# Antibody variants against a muconolactone isomerase domain-containing protein

The target is a muconolactone isomerase domain-containing protein from Pseudomonadota.

Target sequence: MQVLLHAHLRKPDRMSNQEFFGAWKQESAAVAAGVAAGVIQKVWKVPGRYEVIAIVEVESVEQIDALTHSLPLFKLGYDFMCDFQWTLLGSYEEWSQRLEVLAGE

Starting antibody Fv, heavy and light chains, each numbered sequentially: VH: EVQLVQSGAEVKKPGSSVKVSCKASGGNVILVYSSWVRQAPGQGLEWMGGIIPVFDTINYAQKFQGRVTITADESTSTAYMELSSLRSEDTAVYYCARLILSFEEPPQWHFSWGQGTLVTVSS VL: NFMLTQPHSVSESPGKTVTISCTRSSGSIGKNDVYWYQQRPGSAPTTVIYRDDKRPSGVPDRFSGSIDSSSNSASLTISGLKTEDEADYYCQSVDSTRANLVFGGGTKLTVL

The two are predicted to dock like this:
């Protein structure tokens, strides 16, 4: 099943740029692996914000937590600066077919 | 700049096993995915499996499930592939392909390939 | 499961342009990134295109990659053909449901 990840990183006031972007650099390596293996279908950095949008393939809801906890930001203890929002995505083509039924003809 | 060096060619008998290594050295890069691909004489590239250490994820092609074991040693930057119950049809060149995340300019995400390891299975 | 279909061979004269197609049998070609590899006889493959349309350092800009959603295919285009471009070319994508890499059958490019 496809899910949308909208990830936001809030840089703590007391954290240096070197530490903040250094942690993100390690996270970026995990993103590269996920893309190469097809788990991450597409990924974008949101310009002007510390945000990433990704389309991710998972087999179950439990995989969302497993994936999240395996990420470098979480393993390194930077989870406190992470705000991850997951949204389940459905097929629009299937919805279009359902609209024929719902419209009654 | 990163170099992937594989272990040397091997001649094996049917029913035995082979373990091929792939060591990375050099470069300002991170190696985040290790894949194994084989090529029989005169044939195309055939994926065998891969490992993503950061996710503790190992995936095998269905054809090799039960015969292939892929491991990695992060401390030595070395990936391994072991193929058991060898048959004459397993005669091929075995390649490691490892995803490189380069921080040089321009930054890049691509597979680097080892030189290949010829495994010959003969009676 | 899906397959990536490539022509078995293509040929063209030096200085001309060739395009090698890679058609995905099921699911959208744009769903996952496409890679292209060059393999000269007796040598290991090398990456010439990654993530649909990007070139590694050292790959000439006469190599380009593209995606065509209407034909559900990827393409490798080589302009200004040189004799050293004579090689086998493979496309590769991923089956995200199984986390498997999928290779095309390969295309032999002959430069006449």
């Amino acid at each position: 099943m496809q899910v949308l990840l909208h990830a936001h990183l809030r840089k703590p006031d007391r954290m240096s740029n070197q530490e903040f972007f250094g942690a993100w650099k390690q996270e970026s390596a995990a993103v590269a692996a996920g893309v190469a293996a097809g788990v991450i279908q597409k990924v974008w950095k949101v310009p002007g914000r510390y945000e990433v949008i990704a389309i991710v393939e998972v087999e179950s809801v439990e995989q969302i937590d497993a994936l999240t906890h395996s990420l470098p930001l979480f393993k390194l203890g930077y989870d406190f600066m992470c705000d991850f929002q997951w949204t389940l995505l459905g097929s629009y083509e299937e919805w279009s077919q359902r609209l024929e039924v719902l419209a009654g003809e | 700049e990163v170099q992937l060096v594989q272990s040397g060619a091997e001649v094996k008998k049917p029913g035995s096993s082979v373990k091929v290594s792939c060591k990375a050295s050099g470069g300002n890069v991170i190696l985040v995915y290790s894949s194994w691909v084989r090529q029989a004489p005169g044939q195309g590239l055939e994926w065998m499996g891969g490992i993503i250490p950061v996710f503790d994820t190992i995936n095998y092609a269905q054809k090799f499930q039960g015969r292939v074991t892929i491991t990695a040693d992060e401390s030595t930057s070395t990936a391994y592939m072991e193929l058991s119950s060898l048959r004459s049809e397993d005669t091929a060149v075995y390649y490691c392909a490892r995803l490189i995340l380069s921080f040089e300019e321009p930054p890049q995400w691509h597979f680097s390939w080892g030189q290949g390891t010829l495994v010959t299975v003969s009676s | 499961n899906f397959m990536l279909t490539q022509p078995h061979s293509v040929s063209e004269s030096p200085g001309k342009t060739v395009t090698i197609s890679c058609t995905r049998s099921s699911g959208s070609i744009g769903k996952n990134d496409v890679y292209w590899y060059q393999q000269r006889p007796g040598s290991a493959p090398t990456t010439v295109i990654y993530r649909d349309d990007k070139r590694p350092s050292g790959v000439p800009d006469r190599f380009s990659g593209s995606i065509d959603s209407s034909s559900n295919s990827a393409s490798l285009t080589i302009s200004g053909l040189k004799t050293e471009d004579e090689a086998d070319y493979y496309c590769q994508s991923v089956d995200s449901t199984r986390a498997n890499l999928v290779f095309g059958g390969g295309t032999k490019l002959t430069v006449l």

All structures and effects described here are computed predictions, and none has been checked by experiment.

## 1. Light V94Y

Light Val94, in CDR-L3, rests against target Ala37 and Gly38, where a helix gives way to a loop. The V94Y variant, modelled in complex with the target, is seemingly a weaker binder than the starting design.

The model finds no reliable placement for this variant, so its contacts are unknown. A plausible inference is that a phenol ring is too large to sit so near the target's backbone. The starting design remains the current lead.

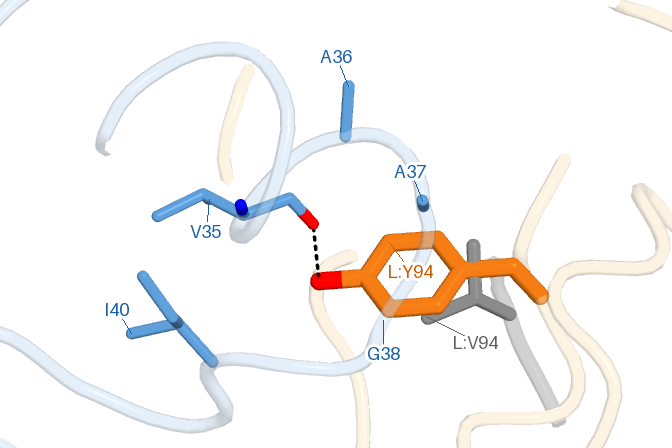
Light V94Y, with the old side chain in gray, the new one in orange, and target Val35, Ala36, Ala37, Gly38 and Ile40 in blue. Dashes in these pictures mark polar contacts in a single prediction; the text counts only contacts that most of the models share.

## 2. Light A99R

Light Ala99, also in CDR-L3, only grazes target Ala37. If A99R is made, binding to the target is predicted to be better.

The arginine lies against target Val39 and forms a hydrogen bond to the backbone of target Glu57. Its length probably explains the gain: the aliphatic stem can cover a hydrophobic side chain while the guanidinium reaches a carbonyl. Nearby, heavy Tyr33 meets target Ala37 as light Val94 leaves it, and light Ser96 gains a hydrogen bond to target Gln41. The change is carried forward.

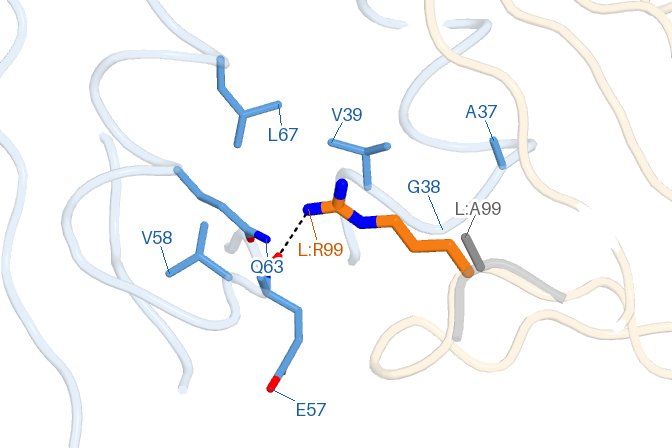
Light A99R beside target residues including Ala37, Val39, Glu57 and Gln63.

## 3. Heavy V32P

Heavy Val32, in CDR-H1, covers target Ala29 and Ala33, one helical turn apart. On this prediction, V32P would make binding stronger.

Proline covers the same alanines, so the local contacts do not explain the gain. Its ring restricts the backbone and may hold the loop in a shape that suits the helix. Elsewhere, light Ser96 gives up its bond to target Gln41 and its packing against Gly38, and instead hydrogen-bonds to that glycine's backbone. This variant becomes the current lead.

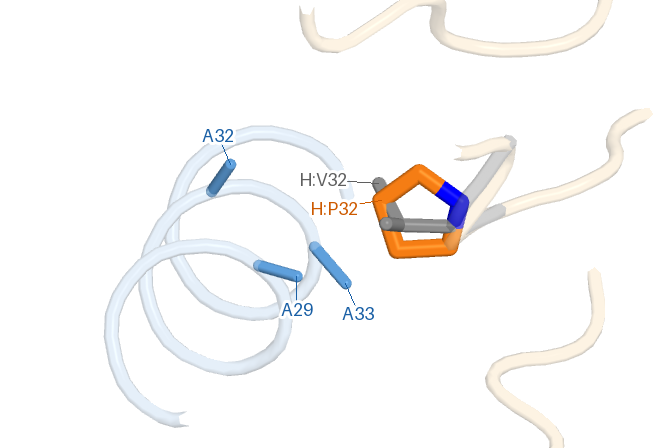
Heavy V32P facing target Ala29, Ala32 and Ala33.

## 4. Heavy F55K

Heavy Phe55, in CDR-H2, sets its ring among target Ala30, Ser70 and Leu71. Binding is evaluated for F55K, which is predicted to hurt it severely.

No dependable arrangement of the complex emerges. Lysine probably fares poorly because it removes a broad nonpolar face and brings a charge into a largely hydrophobic patch. The current lead keeps Phe55.

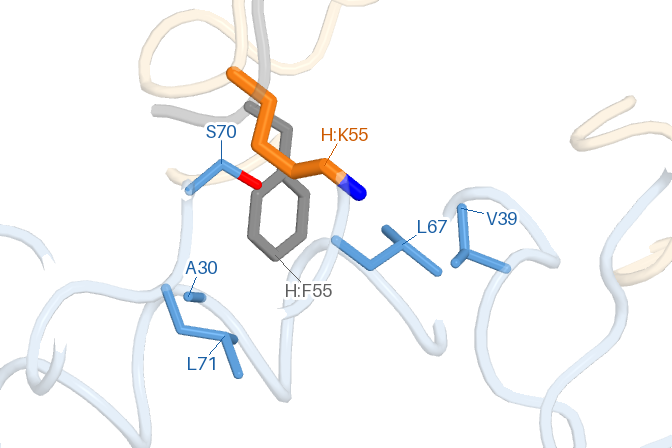
Heavy F55K, laid onto the earlier design's pose, with target Ala30, Val39, Leu67, Ser70 and Leu71.

## 5. Heavy F103Y

Heavy Phe103, in CDR-H3, lies along the target helix at Lys25 and Ser28. The F103Y variant, modelled with the target, is seemingly no different as a binder from the current lead.

Tyrosine stays against target Lys25 but no longer packs with Ser28, and its hydroxyl gains no hydrogen bond to the target. Either aromatic ring appears adequate beside the lysine's long side chain. The change is not kept.

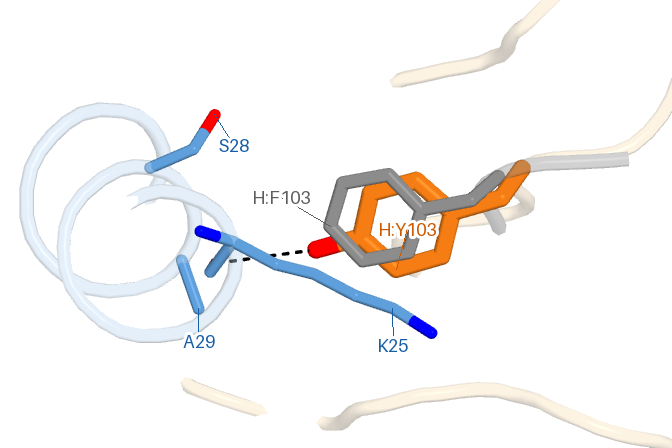
Heavy F103Y alongside target Lys25, Ser28 and Ala29.

## 6. Light T97S

Light Thr97, in CDR-L3, makes only glancing contact with target Glu57. If T97S is made, predicted binding is likely to be comparable.

Serine keeps the hydroxyl, drops the methyl group and brushes target Glu59 instead. With so little contact before or after, the methyl probably contributes little. Threonine stays.

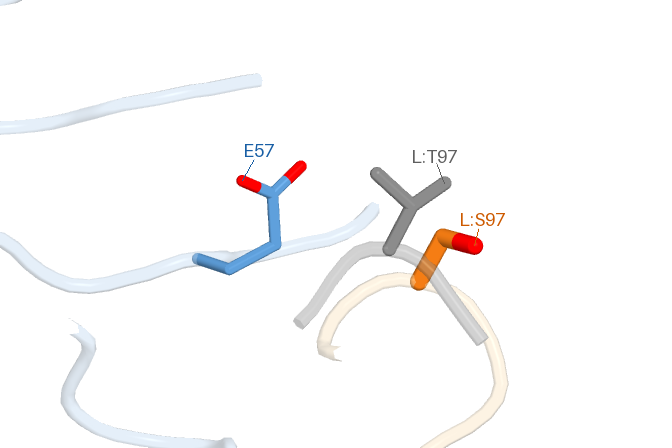
Light T97S near target Glu57.

## 7. Light T97N

The same light Thr97, at the margin of target Glu57, is now exchanged for an amide-bearing residue. On this prediction, T97N would leave binding about the same.

Asparagine likewise just reaches the glutamate and forms no hydrogen bond with it. Together with the serine variant, this suggests a peripheral position where small polar residues are interchangeable. The current lead is unchanged.

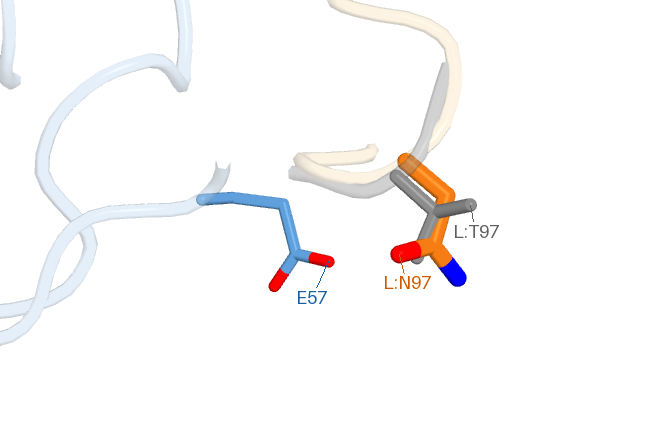
Light T97N near target Glu57.

## 8. Heavy L99P and light N32F

Heavy Leu99, in CDR-H3, presses on target Ala32 and Ala36, while light Asn32, in CDR-L1, skims target Gln41 and Lys42. Binding is evaluated for L99P with N32F, a pair predicted to hurt it greatly.

The variant cannot be placed on the target with confidence. Proline could distort CDR-H3 and withdraw leucine's cover from the helix, and phenylalanine could sit badly beside polar strand residues. Neither change is tried alone, so the loss cannot be assigned, and both are dropped.

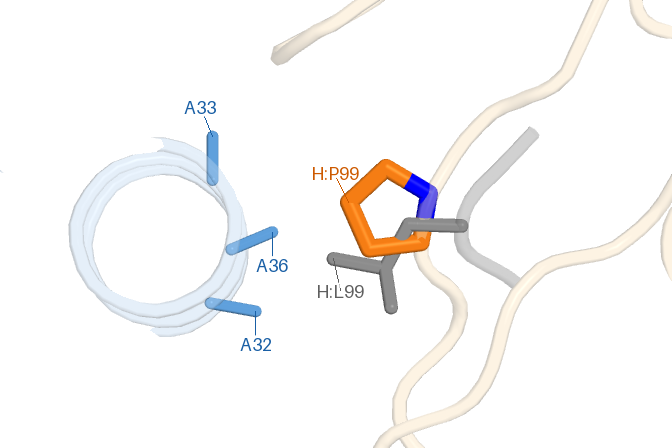
Heavy L99P opposite target Ala32, Ala33 and Ala36.

## 9. Heavy I30T

Heavy Ile30, in CDR-H1, leans on target Ala29. Modelled in the complex, the I30T variant seems to bind about as well as the current lead.

The smaller, more polar threonine hardly reaches that alanine. The cost may be negligible because heavy Pro32 and Leu101 also cover it. Isoleucine is retained.

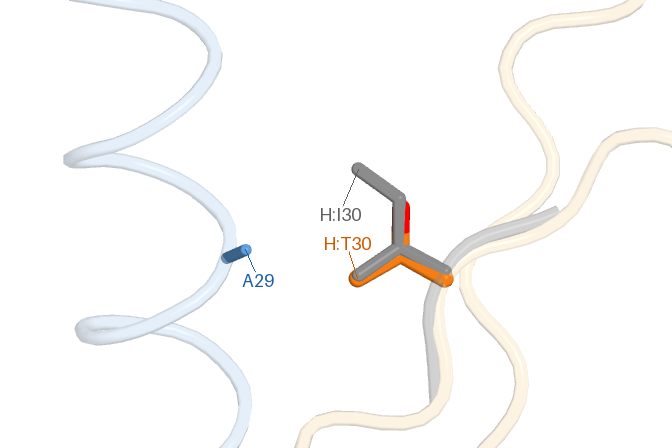
Heavy I30T beside target Ala29.

## 10. Heavy I30P and heavy F111L

This variant alters heavy Ile30, which contacts target Ala29, and heavy Phe111 of CDR-H3, which lightly touches target Ala36. If I30P and F111L are made together, binding is expected to be comparable.

Neither new residue keeps a consistent contact with the target. Both original contacts therefore look dispensable, in line with I30T, although opposing effects could cancel within the pair. Neither change is carried forward.

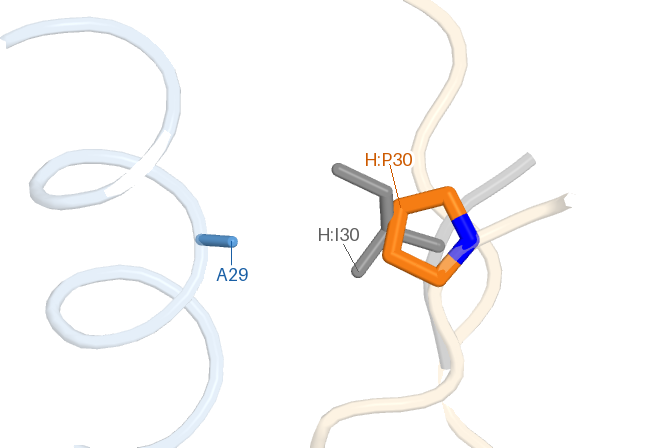
Heavy I30P shown with target Ala29.

## 11. Heavy L101V

Heavy Leu101, in CDR-H3, spans target Ala29 and Ala32. On this prediction, L101V would make binding stronger.

Valine holds on to Ala29 alone and nothing new appears elsewhere, so added contact cannot account for the result. A shorter, β-branched side chain may fit more comfortably against this shallow surface, or lose less freedom on binding. The change joins light A99R and heavy V32P in the current lead.

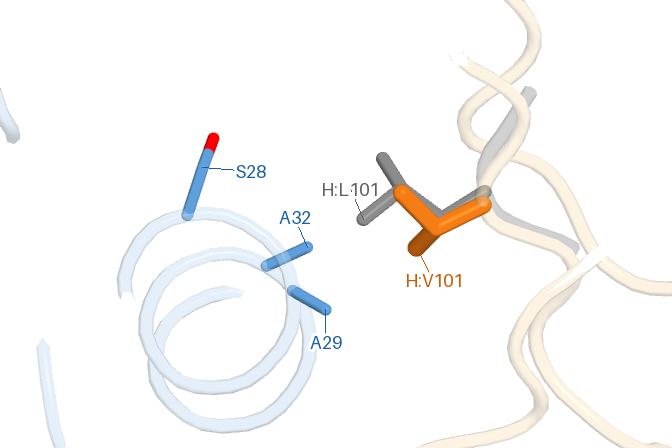
Heavy L101V facing target Ser28, Ala29 and Ala32.

## 12. Light V94Y

In the current lead, light Val94 again sits against both Ala37 and Gly38 of the target. The V94Y variant, modelled in this newer background, is seemingly a much weaker binder.

Tyrosine keeps those contacts and adds a hydrogen bond to the backbone of target Ala37. However, light Ser96 loses its bond to target Gly38, and light Arg99 leaves target Val39 while gaining packing and a salt bridge with target Glu59. The bulky ring probably displaces its CDR-L3 neighbours at a cost that the new polar contacts do not repay. Valine stays.

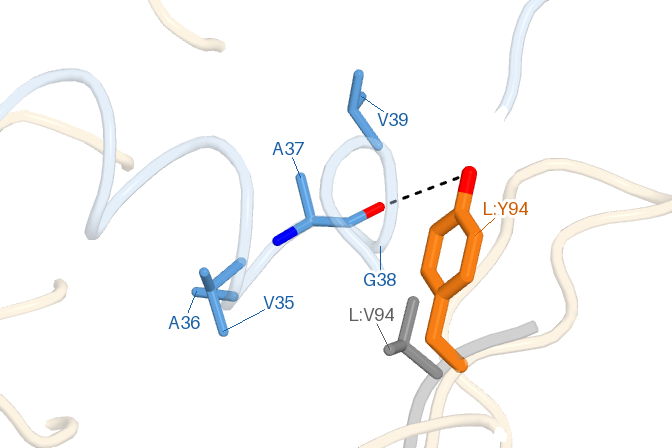
Light V94Y with the target stretch from Val35 to Val39.

## 13. Light G30Q

Light Gly30, in CDR-L1, uses its backbone to hydrogen-bond with target Lys42. Binding is evaluated for G30Q, which is predicted neither to help nor to hurt it appreciably.

Glutamine preserves the bond, as is reasonable for an interaction that needs no side chain. Light Ser96 loses its hydrogen bond to target Gly38 and its contact with target Glu57, apparently at little net cost. The current lead keeps glycine.

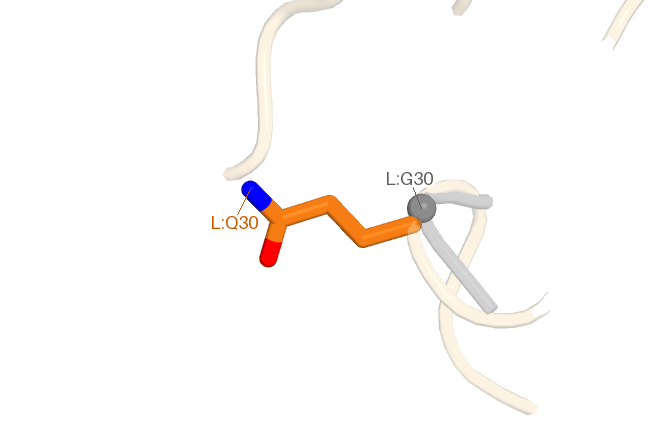
Light G30Q, with no target residue near enough to be drawn.

## 14. Heavy P32V

Heavy Pro32, lying over target Ala29 and Ala33, is returned to its starting identity. If P32V is made, binding is predicted to be poorer.

Valine touches the same alanines, although heavy Trp109 loses contact with target Val31. Proline is thus preferred in two backgrounds with the same immediate partners, which supports the inference that it acts through loop shape. Proline is retained.

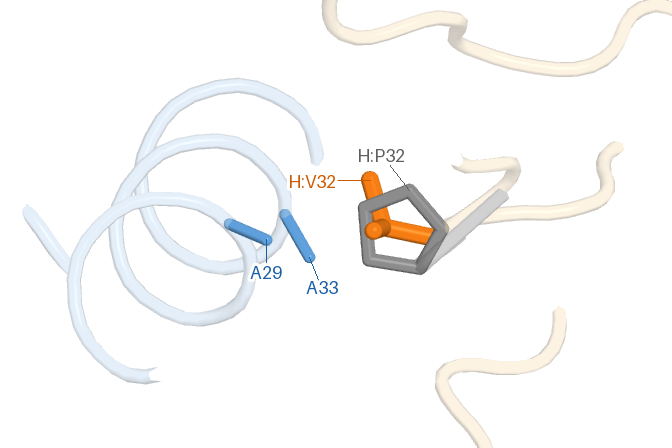
Heavy P32V over target Ala29 and Ala33.

## 15. Heavy P32W

Heavy Pro32 next yields its place on target Ala29 and Ala33 to the largest aromatic residue. On this prediction, P32W would make binding weaker.

Tryptophan contacts target Ala29 and Ala30. Heavy Ile30 parts from Ala29, and heavy Tyr33 and Ile52 part from target Ala33, which heavy Leu99 now reaches. The indole seems to prop its neighbours away from the helix and, like valine, lacks proline's backbone restraint. The change is set aside.

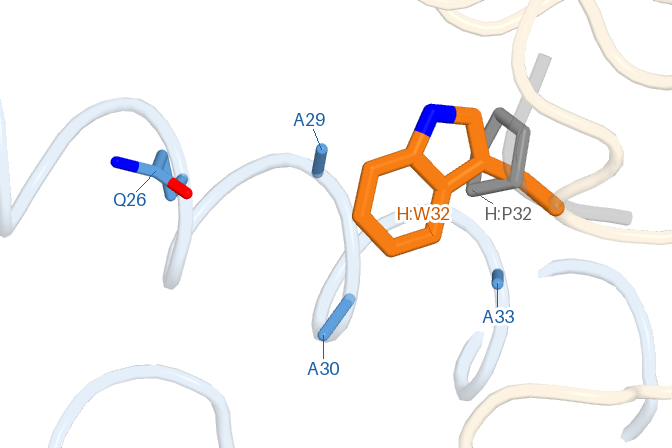
Heavy P32W among target Gln26, Ala29, Ala30 and Ala33.

## 16. Heavy T57M and heavy W109V

Heavy Thr57, in CDR-H2, has no lasting contact with the target, whereas heavy Trp109, in CDR-H3, covers target Val31, Ala32 and Val35. Binding is evaluated for T57M with W109V, which together are predicted to help it.

Methionine reaches target Val39, while the new valine only skims target Ala32. Heavy Val54 leaves target Ala30, and light Ser96 loses its bond to target Gly38 and its contact with target Glu57. The gain could come from methionine's hydrophobic contact, from relief of crowding by the indole, or from both; no variant separates them. Both changes are kept.

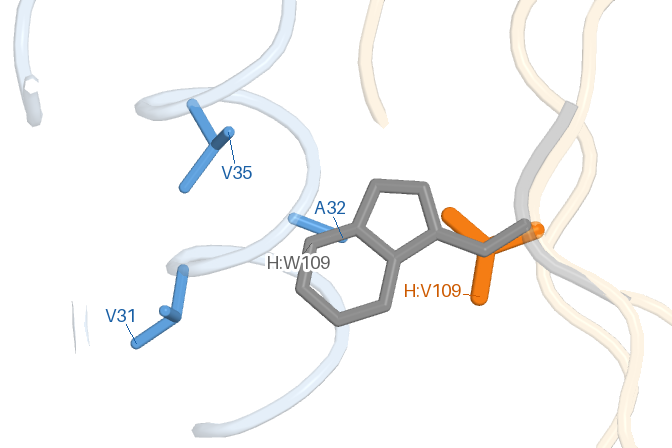
Heavy W109V beside target Val31, Ala32 and Val35.

## What the target wants from a binder

The best design in the series carries light A99R and heavy V32P, T57M, L101V and W109V. It is predicted to bind far better than the start, and its interface is modelled with confidence.

Final sequence: VH: EVQLVQSGAEVKKPGSSVKVSCKASGGNVILPYSSWVRQAPGQGLEWMGGIIPVFDMINYAQKFQGRVTITADESTSTAYMELSSLRSEDTAVYYCARLIVSFEEPPQVHFSWGQGTLVTVSS VL: NFMLTQPHSVSESPGKTVTISCTRSSGSIGKNDVYWYQQRPGSAPTTVIYRDDKRPSGVPDRFSGSIDSSSNSASLTISGLKTEDEADYYCQSVDSTRRNLVFGGGTKLTVL

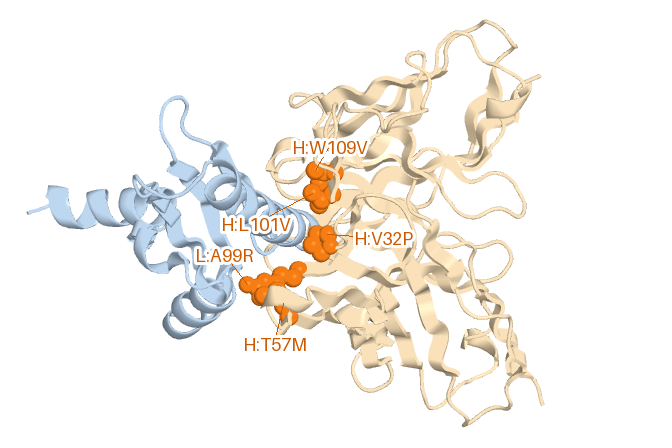
The whole final complex, with the target in pale blue, the binder in pale orange, and side chains that differ from the start as orange spheres.

The predictions favor close nonpolar cover of the target's alanine-rich helix, from Ala29 to Ala37. Heavy Pro32 and Val101 supply compact side chains there, supported by heavy Tyr33, Ile52 and Leu99. Aromatic rings suit the flanking sites: heavy Phe55 against target Ala30, Leu67, Ser70 and Leu71, and phenylalanine or tyrosine at heavy 103 beside target Lys25.

Where the helix ends, they favor a small residue at light 94 and a long hydrogen-bond donor at light 99, whose arginine covers target Val39 and, in the final design, bonds to target Gln63 and the Glu57 backbone. Heavy Met57 and Val109 are favored as a pair. Heavy 30, light 30 and light 97 tolerate the changes tried but offer no gain.

The predictions argue against bulky rings at heavy 32 or light 94, lysine at heavy 55, and heavy L99P combined with light N32F. On this surface they appear to reward a side chain that fits with its neighbours more than one that simply adds contacts.